# Mutations at the interface of an antibody Fv and a PadR family regulator

The target was a PadR family transcriptional regulator from Hungatella.

Target sequence: MKYNKELLKGTTPMLVLTLLSTKDMYGYEIIKKMEEISNYSLSVKQGSLYPILHNLEEDGCLVAYWEETNSDRKKKFYHITDLGLKKLDYLINEWNHYSESIYSVINRKKIYD

Starting Fv, numbered sequentially along each chain: VH: QVQLQESGAELVRPGASVKLSCKASGYTYTGTSSNWVKQRPGQGLEWIGNISIDDGKTNYNQKFKDKATLTVDKSSNTAYIQLSSPTSEDSAVYYCTRRQGAKIYWGQGTTLTVSA VL: DIQLTQSPALMSASPGEKVTMTCSASSSVSLFYWYQQKPRSSPKPWIYLGSLLASGVPARFSGSGSGTSYSLTISSMEAEDAATYYCQQLYSYPYTFGGGTKLELK

Structure prediction before any mutation:
């Protein structure tokens, strides 16, 4: 299923911060984990992901570092900062309120009270 | 959070092999290594080496390659350092550390005293 | 081996003074750490990745730098800040430490 680009664009920063709140990851790992957790219903291409990571880093929400993986190549890992965790809390709260409001409008015909 | 619990203080005679331990508990990542650090009284810190918890692969500081042997018991998440033929130069506090992502965790240290 | 050179080896500061100490690497590193150690205590993680304060570290501390040059700054010295500070790189084997900067209350 192909989601509307604006809906995907608006939610991807929240999803990235959520994944990084569990542990530090490099870009490809973020993509693969997002696919796994969503049962492959969500997919973010590298071309869409890396600008988001860059913006989050510039905003102070992430810090990057280089580390070798088992493949002996150094990879760029991202660590979520305290500011990033605060932004994540804000984004999740905003999404919860937004989604509740949308649901209320969509289903008002089914509620007489 | 990871907690690193090191074995208790040791007093040994020169030449008597000694083995120190470091048990990790709490949420541990896969693919991490336990590191060992030496500090002599009033001196700085020296990295001895590390050992991968998952597969036992070791990396040694060349200075300690003939002195220290690192081993691991994966099932108990415990790392060990064995010091061969201890001398007074080996009297020190030995720390274990573990890095998980950006964060690094330290044990409380084990004091080794090699008596004359 | 990457050499880490801390400067100065020894310094004093009065309460309220700004304190800055440095750690220079012989080649570029990115996994860079600062530790605080008080007598008869283990080293405590103080600043991660050159700039991120460890839990419980007062906001008067800051870390800056990248590559081969890193610094630790205390904006206003307090008595409890007297300690020895070590830097370490975990970028390339062997994972070397700096020689330490001993900070004393004047």

All structures and binding outcomes described here were computed predictions, not measurements.

## Heavy-chain CDR-H1 and light-chain CDR-L3

In the first step, heavy-chain Tyr29→Gly and light-chain Tyr91→His, when introduced together, were predicted to impair binding. In the parent, Tyr29 lay against target Lys23 and Tyr91 against target Lys74. Aromatic rings can cover the aliphatic stem of a lysine, and the smaller replacements may have lost that cover, but the variant could not be placed reliably. The starting design remained the parent.

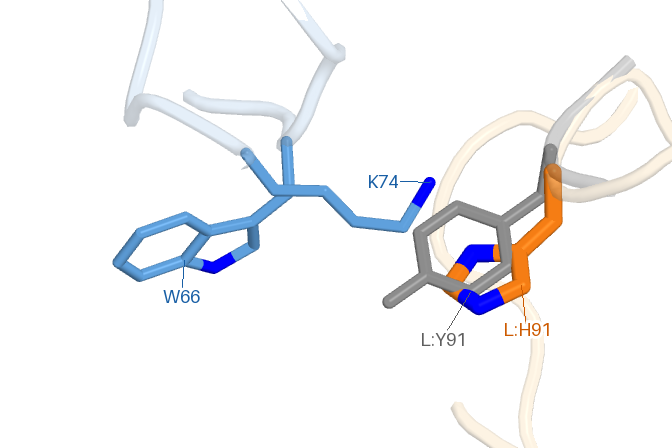
Light-chain Tyr91→His, overlaid on the parent's pose near target Trp66 and Lys74, with the old side chain gray, the new one orange and target residues blue. Only one of the repeated predictions is pictured each time, with dashes for its possible hydrogen bonds; only those that persist from model to model count as bonds in the text.

## Heavy-chain CDR-H3

Predicted engagement of the target by the heavy-chain Ala102→Thr variant waned sharply. The alanine had hydrogen-bonded through its backbone to target Asp24 and rested against target His79. No dependable pose emerged for threonine, whose branched side chain may have crowded this close approach.

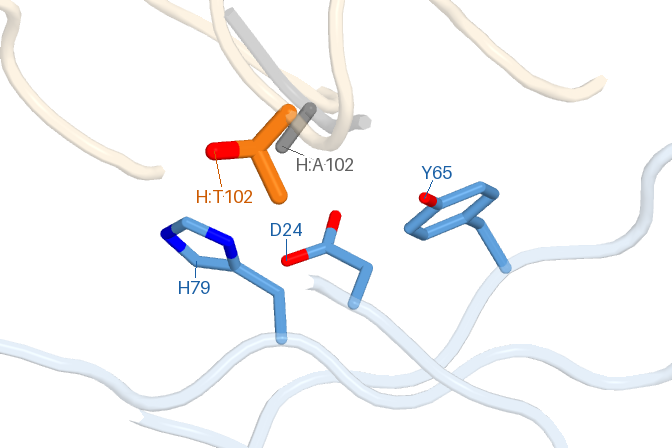
Heavy-chain Ala102→Thr, overlaid on the parent's pose beside target Asp24, Tyr65 and His79.

The heavy-chain Ala102→Asp mutation severely compromised predicted affinity. Again the pose was uncertain. A carboxylate near target Asp24 could have added charge repulsion to the cost of extra bulk.

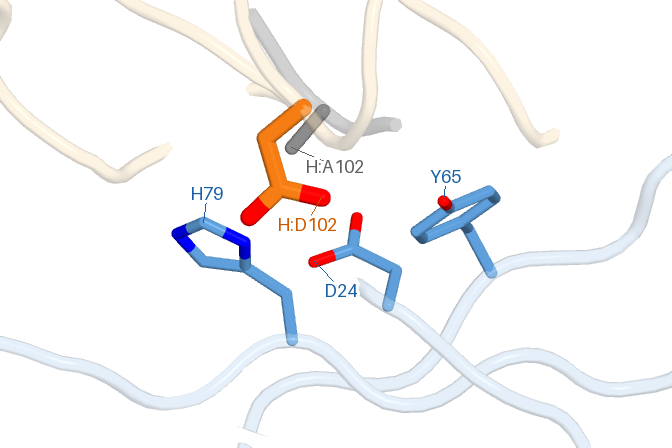
Heavy-chain Ala102→Asp, superimposed on the parent's pose with target Asp24, Tyr65 and His79.

Heavy-chain Ala102→Ile probably impaired binding greatly, according to the prediction, and likewise gave no trustworthy pose. Polar, charged and hydrophobic replacements had all fared badly, which pointed to size as their shared liability. The parent kept its alanine.

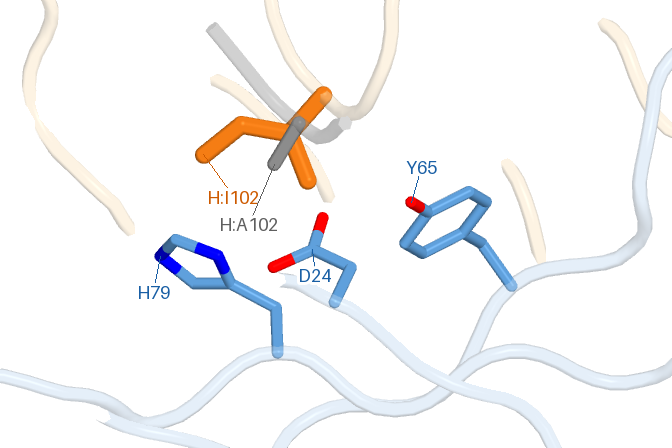
Heavy-chain Ala102→Ile beside target Asp24, Tyr65 and His79.

## The loops facing the target's strands

When introduced into the parent, heavy-chain Arg99→Lys with light-chain Leu31→Asn and Ser51→Lys greatly improved predicted binding. Lys99 preserved the salt bridge to target Glu67, and Asn31 stayed against target Tyr65. Lys51 reached target Val63, presumably through its long aliphatic stem, whereas serine had made no steady contact. Light-chain Tyr48 and Leu49 also closed onto target His79, with Tyr48 forming a hydrogen bond. No single mutation could be credited, and all three entered the new parent.

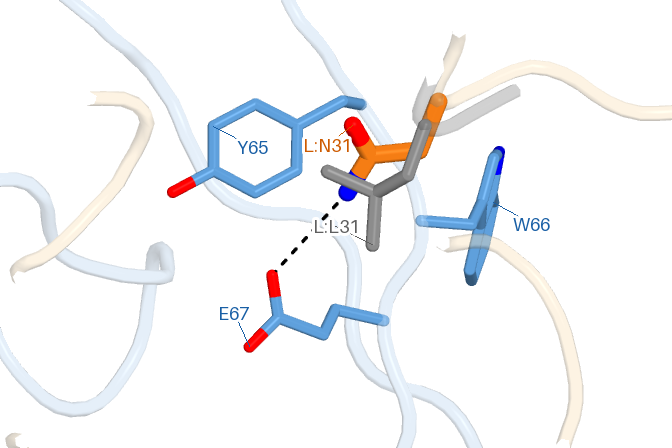
Light-chain Leu31→Asn with target Tyr65, Trp66 and Glu67.

Modelled engagement by the light-chain Ser30→Gly variant persisted essentially unchanged. Serine had only grazed target Tyr65 and Trp66. Glycine formed a backbone-to-backbone hydrogen bond with Trp66, and light-chain Asn31 also bonded to that backbone. Glycine's flexibility may have offset these gains, and the mutation was not retained.

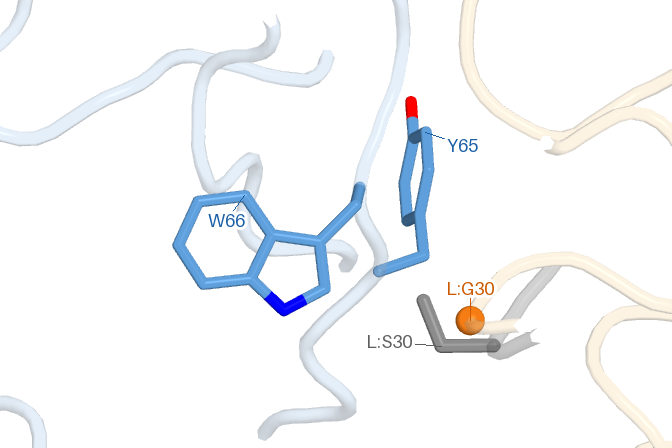
Light-chain Ser30→Gly beside target Tyr65 and Trp66.

The heavy-chain Ser52→Tyr and light-chain Ser30→Asp mutations together boosted predicted affinity and were carried forward. Tyr52 extended to target Asn70, which the serine had not steadily reached. Asp30 lay against target Trp66 and paired with its backbone, while light-chain Asn31 bonded to that backbone and light-chain Ser92 to target Lys74. Because similar bonds to Trp66 had brought no benefit with glycine, the added packing or the Lys74 bond seemed likelier explanations.

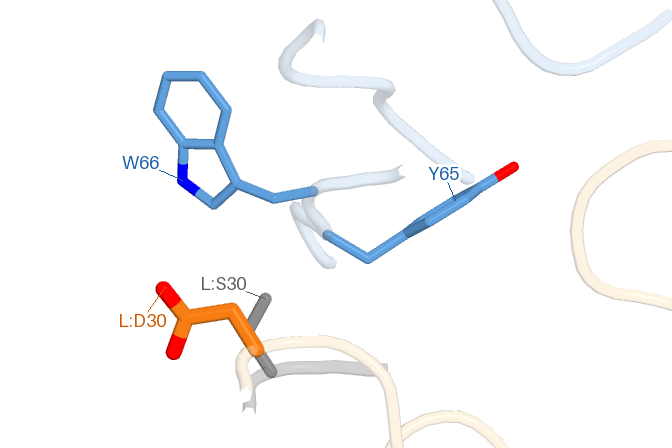
Light-chain Ser30→Asp beside target Tyr65 and Trp66.

## Heavy-chain CDR-H2 and light-chain CDR-L3

Heavy-chain Tyr52→His with light-chain Tyr91→Arg and Ser92→His probably impaired binding severely, as modelled, and the parent stood. His52 merely brushed target Glu68 and Asn70. Arg91 made a backbone hydrogen bond to target Lys74 but lacked the tyrosine's packing against target Trp66 and Lys74, and His92 lost the serine's bond to that lysine. Exchanging an aromatic ring for a positive charge beside a lysine was plausibly costly, and a new bond from light-chain Tyr93 to target Glu68 did not compensate.

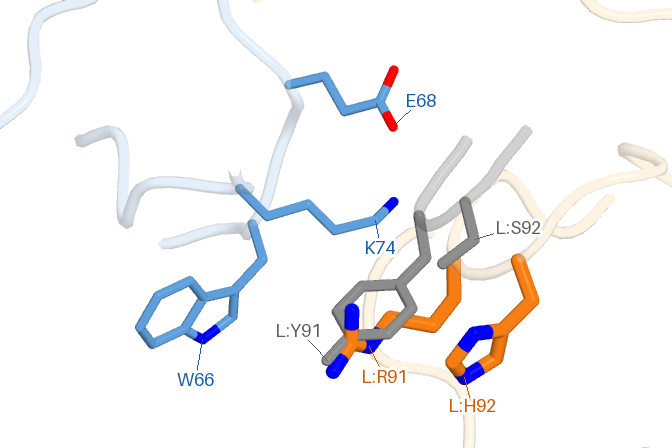
Light-chain Tyr91→Arg and Ser92→His with target Trp66, Glu68 and Lys74.

When introduced in the next step, heavy-chain Lys57→Asn and light-chain Ser92→Thr had no appreciable effect on predicted binding. Threonine, which also bears a hydroxyl, kept the bond to target Lys74. The shorter Asn57 largely withdrew from target Asn70, suggesting that this packing contributed little. Neither mutation was kept.

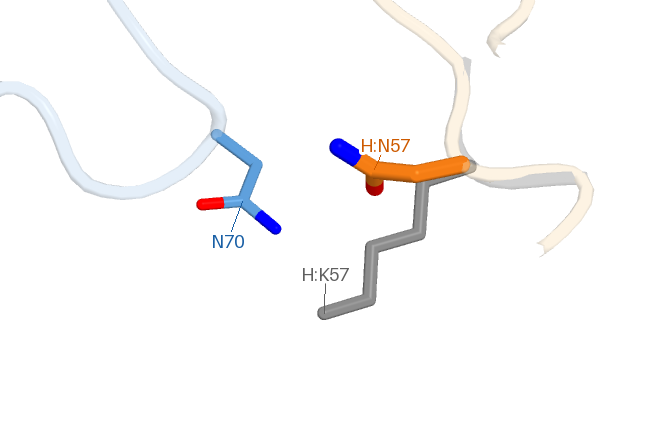
Heavy-chain Lys57→Asn beside target Asn70.

## The surfaces around target Trp66 and His79

Computed engagement by the variant combining heavy-chain Tyr29→Phe with light-chain Leu90→Ala and the reversion Asn31→Leu stayed about level, leaving the parent in place. Phe29 still covered target Lys23, so the hydroxyl appeared dispensable. Leu31 remained against target Tyr65 but lost the bond to the target Trp66 backbone, which light-chain Asp30 now engaged through its side chain. Ala90 gave up only a marginal contact with Trp66.

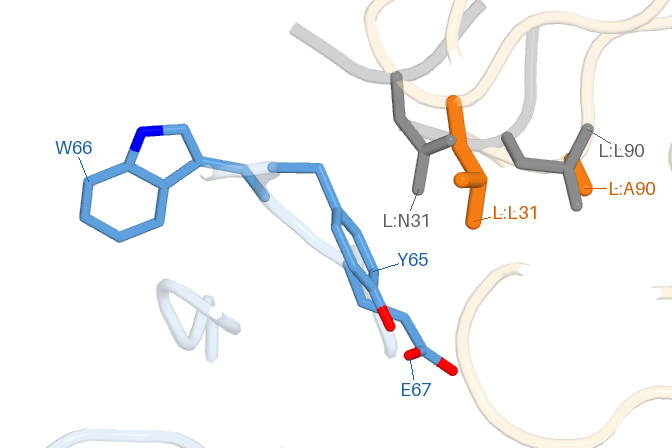
Light-chain Asn31→Leu and Leu90→Ala with target Tyr65, Trp66 and Glu67.

The light-chain Tyr48→Trp, Leu90→Arg and Ser92→Ala mutations strongly compromised predicted affinity and were discarded. Despite its larger ring, tryptophan lost the framework tyrosine's contact with target His79. Ala92 had no hydroxyl to offer target Lys74, and Arg90 added charge while scarcely reaching target Trp66. Any of these changes could have contributed.

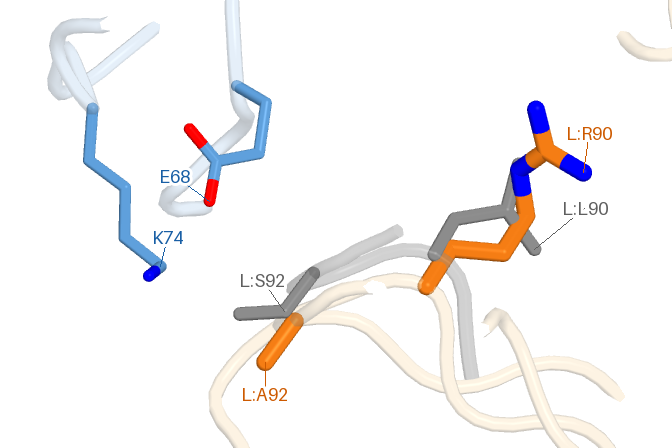
Light-chain Ser92→Ala and Leu90→Arg with target Glu68 and Lys74.

Light-chain Phe32→Val probably improved binding, by the prediction, and the variant became the parent. Neither side chain touched the target steadily. Nearby, light-chain Asp30 switched from its backbone to its side chain in bonding to the target Trp66 backbone, while light-chain Asn31 released target Tyr65 and Trp66. The smaller residue may have let the loop resettle, but the contacts did not clearly explain the gain.

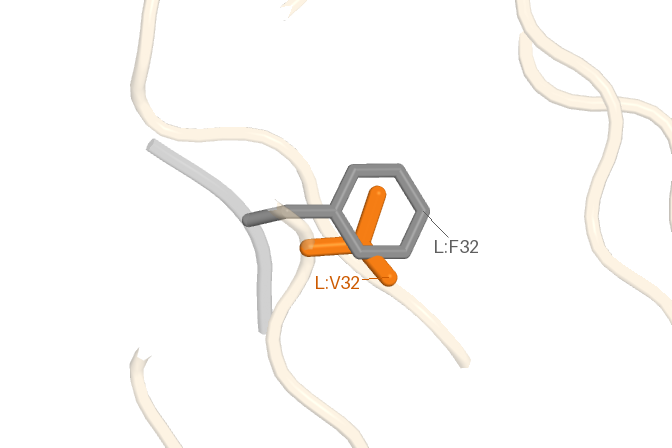
Light-chain Phe32→Val, with no target residue near enough to be drawn.

When introduced into this parent, light-chain Asp30→Met impaired predicted binding. Methionine still lay against target Trp66 but lost the hydrogen bond to its backbone. A carboxylate is well suited to accepting a bond from a backbone amide, and packing alone apparently could not replace it. Aspartate was retained.

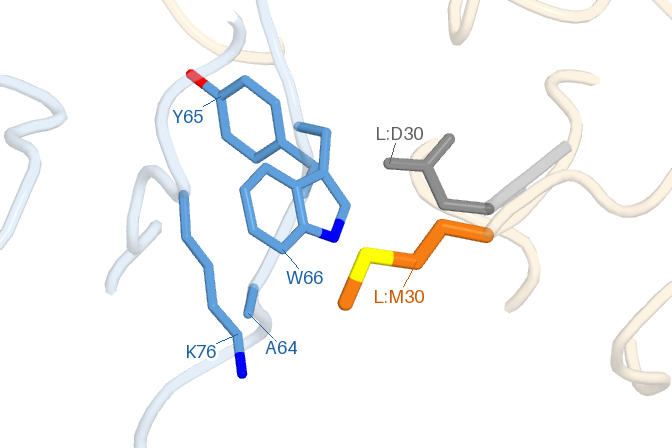
Light-chain Asp30→Met with target Ala64, Tyr65, Trp66 and Lys76.

Predicted engagement by the light-chain Tyr48→Trp, Leu49→Val and Tyr93→Ile variant fell steeply, and it was set aside. Trp48 again lost target His79. Leu49 had spanned target Val63, Tyr65 and His79, whereas the shorter valine reached only Tyr65, and Ile93 kept little of the tyrosine's contact with target Glu68. The bond from light-chain Ser92 to target Lys74 also disappeared. The recurring loss at His79 cast suspicion on Trp48, although it was never tested alone.

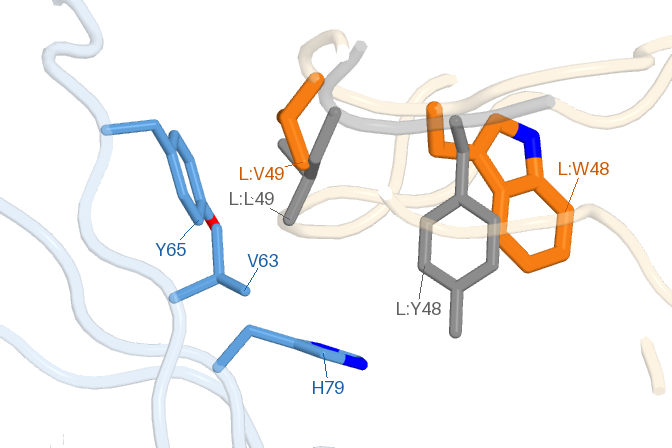
Light-chain Leu49→Val and Tyr48→Trp with target Val63, Tyr65 and His79.

## Heavy-chain CDR-H3 and light-chain CDR-L3

The heavy-chain Ala102→Val and light-chain Ser92→Glu mutations greatly compromised computed affinity and were not adopted. Valine still touched target Tyr65 and His79 but lost the alanine's backbone bonds to target Asp24 and Tyr65. Light-chain Tyr48 and Leu49 also parted from His79, consistent with extra bulk wedging the surfaces apart. Glu92, despite its complementary charge, hardly contacted target Lys74.

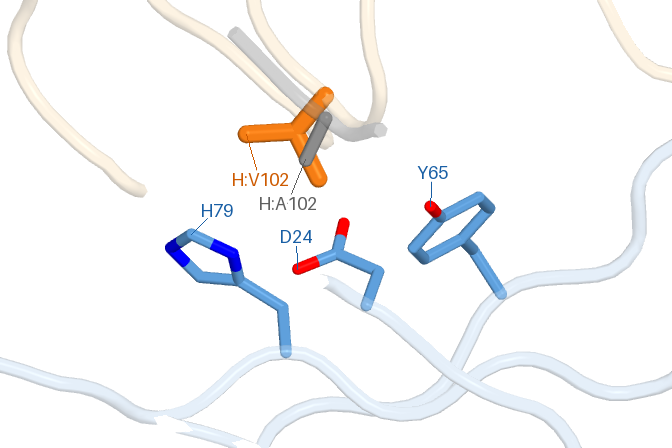
Heavy-chain Ala102→Val beside target Asp24, Tyr65 and His79.

Heavy-chain Tyr29→Phe and Gly101→Tyr with light-chain Tyr91→Asp probably impaired binding severely, as modelled, and the parent was kept. Tyr101 gained packing against target Asp24 and Phe77, but neighbouring heavy-chain Ala102 lost its bond to Asp24, perhaps because the ring displaced the loop. Asp91 retained the backbone bond to target Lys74 without the aromatic packing on Lys74 and target Trp66. Phe29 lost target Lys23, although its earlier tolerance made the other mutations likelier causes.

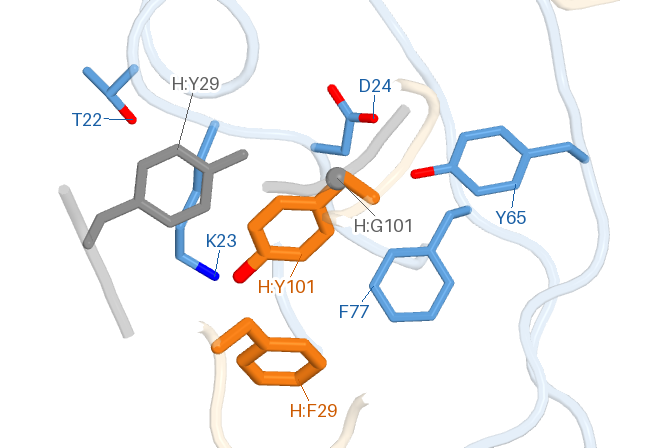
Heavy-chain Gly101→Tyr and Tyr29→Phe with target Thr22, Lys23, Asp24, Tyr65 and Phe77.

## The interface as a whole

The best design carried heavy-chain Ser52→Tyr and Arg99→Lys with light-chain Ser30→Asp, Leu31→Asn, Phe32→Val and Ser51→Lys. It was predicted to bind far better than the starting Fv, through a confidently modelled interface.

Final sequence: VH: QVQLQESGAELVRPGASVKLSCKASGYTYTGTSSNWVKQRPGQGLEWIGNIYIDDGKTNYNQKFKDKATLTVDKSSNTAYIQLSSPTSEDSAVYYCTRKQGAKIYWGQGTTLTVSA VL: DIQLTQSPALMSASPGEKVTMTCSASSSVDNVYWYQQKPRSSPKPWIYLGKLLASGVPARFSGSGSGTSYSLTISSMEAEDAATYYCQQLYSYPYTFGGGTKLELK

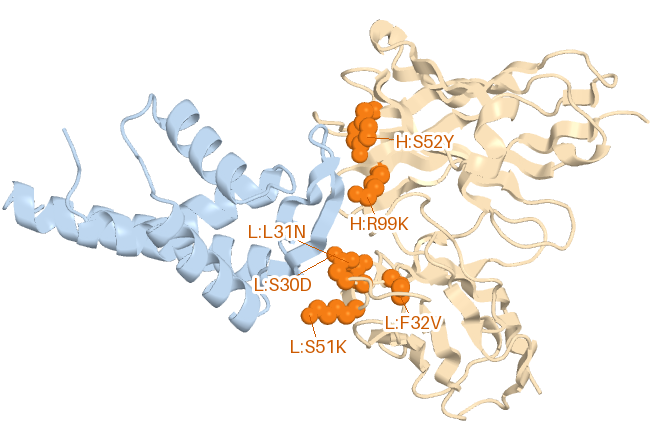
The final complex, with the target pale blue, the binder pale orange and side chains that differ from the start as orange spheres.

The predictions favored a close fit against the target's strands. At heavy-chain 102 this meant a small alanine, its backbone bonded to target Asp24 and Tyr65. Light-chain Tyr48 and Leu49 supplied aromatic and aliphatic cover for target His79, light-chain Lys51 and Leu52 met target Val63, and a positive charge at heavy-chain 99 paired with target Glu67.

Around target Trp66 and Lys74, the favored light chain offered aspartate at 30, valine rather than phenylalanine at 32, tyrosine at 91 and a small hydroxyl-bearing residue at 92. On the target's loops, an aromatic ring at heavy-chain 29 suited Lys23, while heavy-chain 57 appeared tolerant of change.

The predictions most clearly disfavored enlarging heavy-chain Ala102, and also penalized exchanging light-chain Asp30 for methionine. On the weaker evidence of combined mutations, they argued against bulk at heavy-chain 101, tryptophan at light-chain 48, charge at light-chain 91 and loss of the hydroxyl at light-chain 92.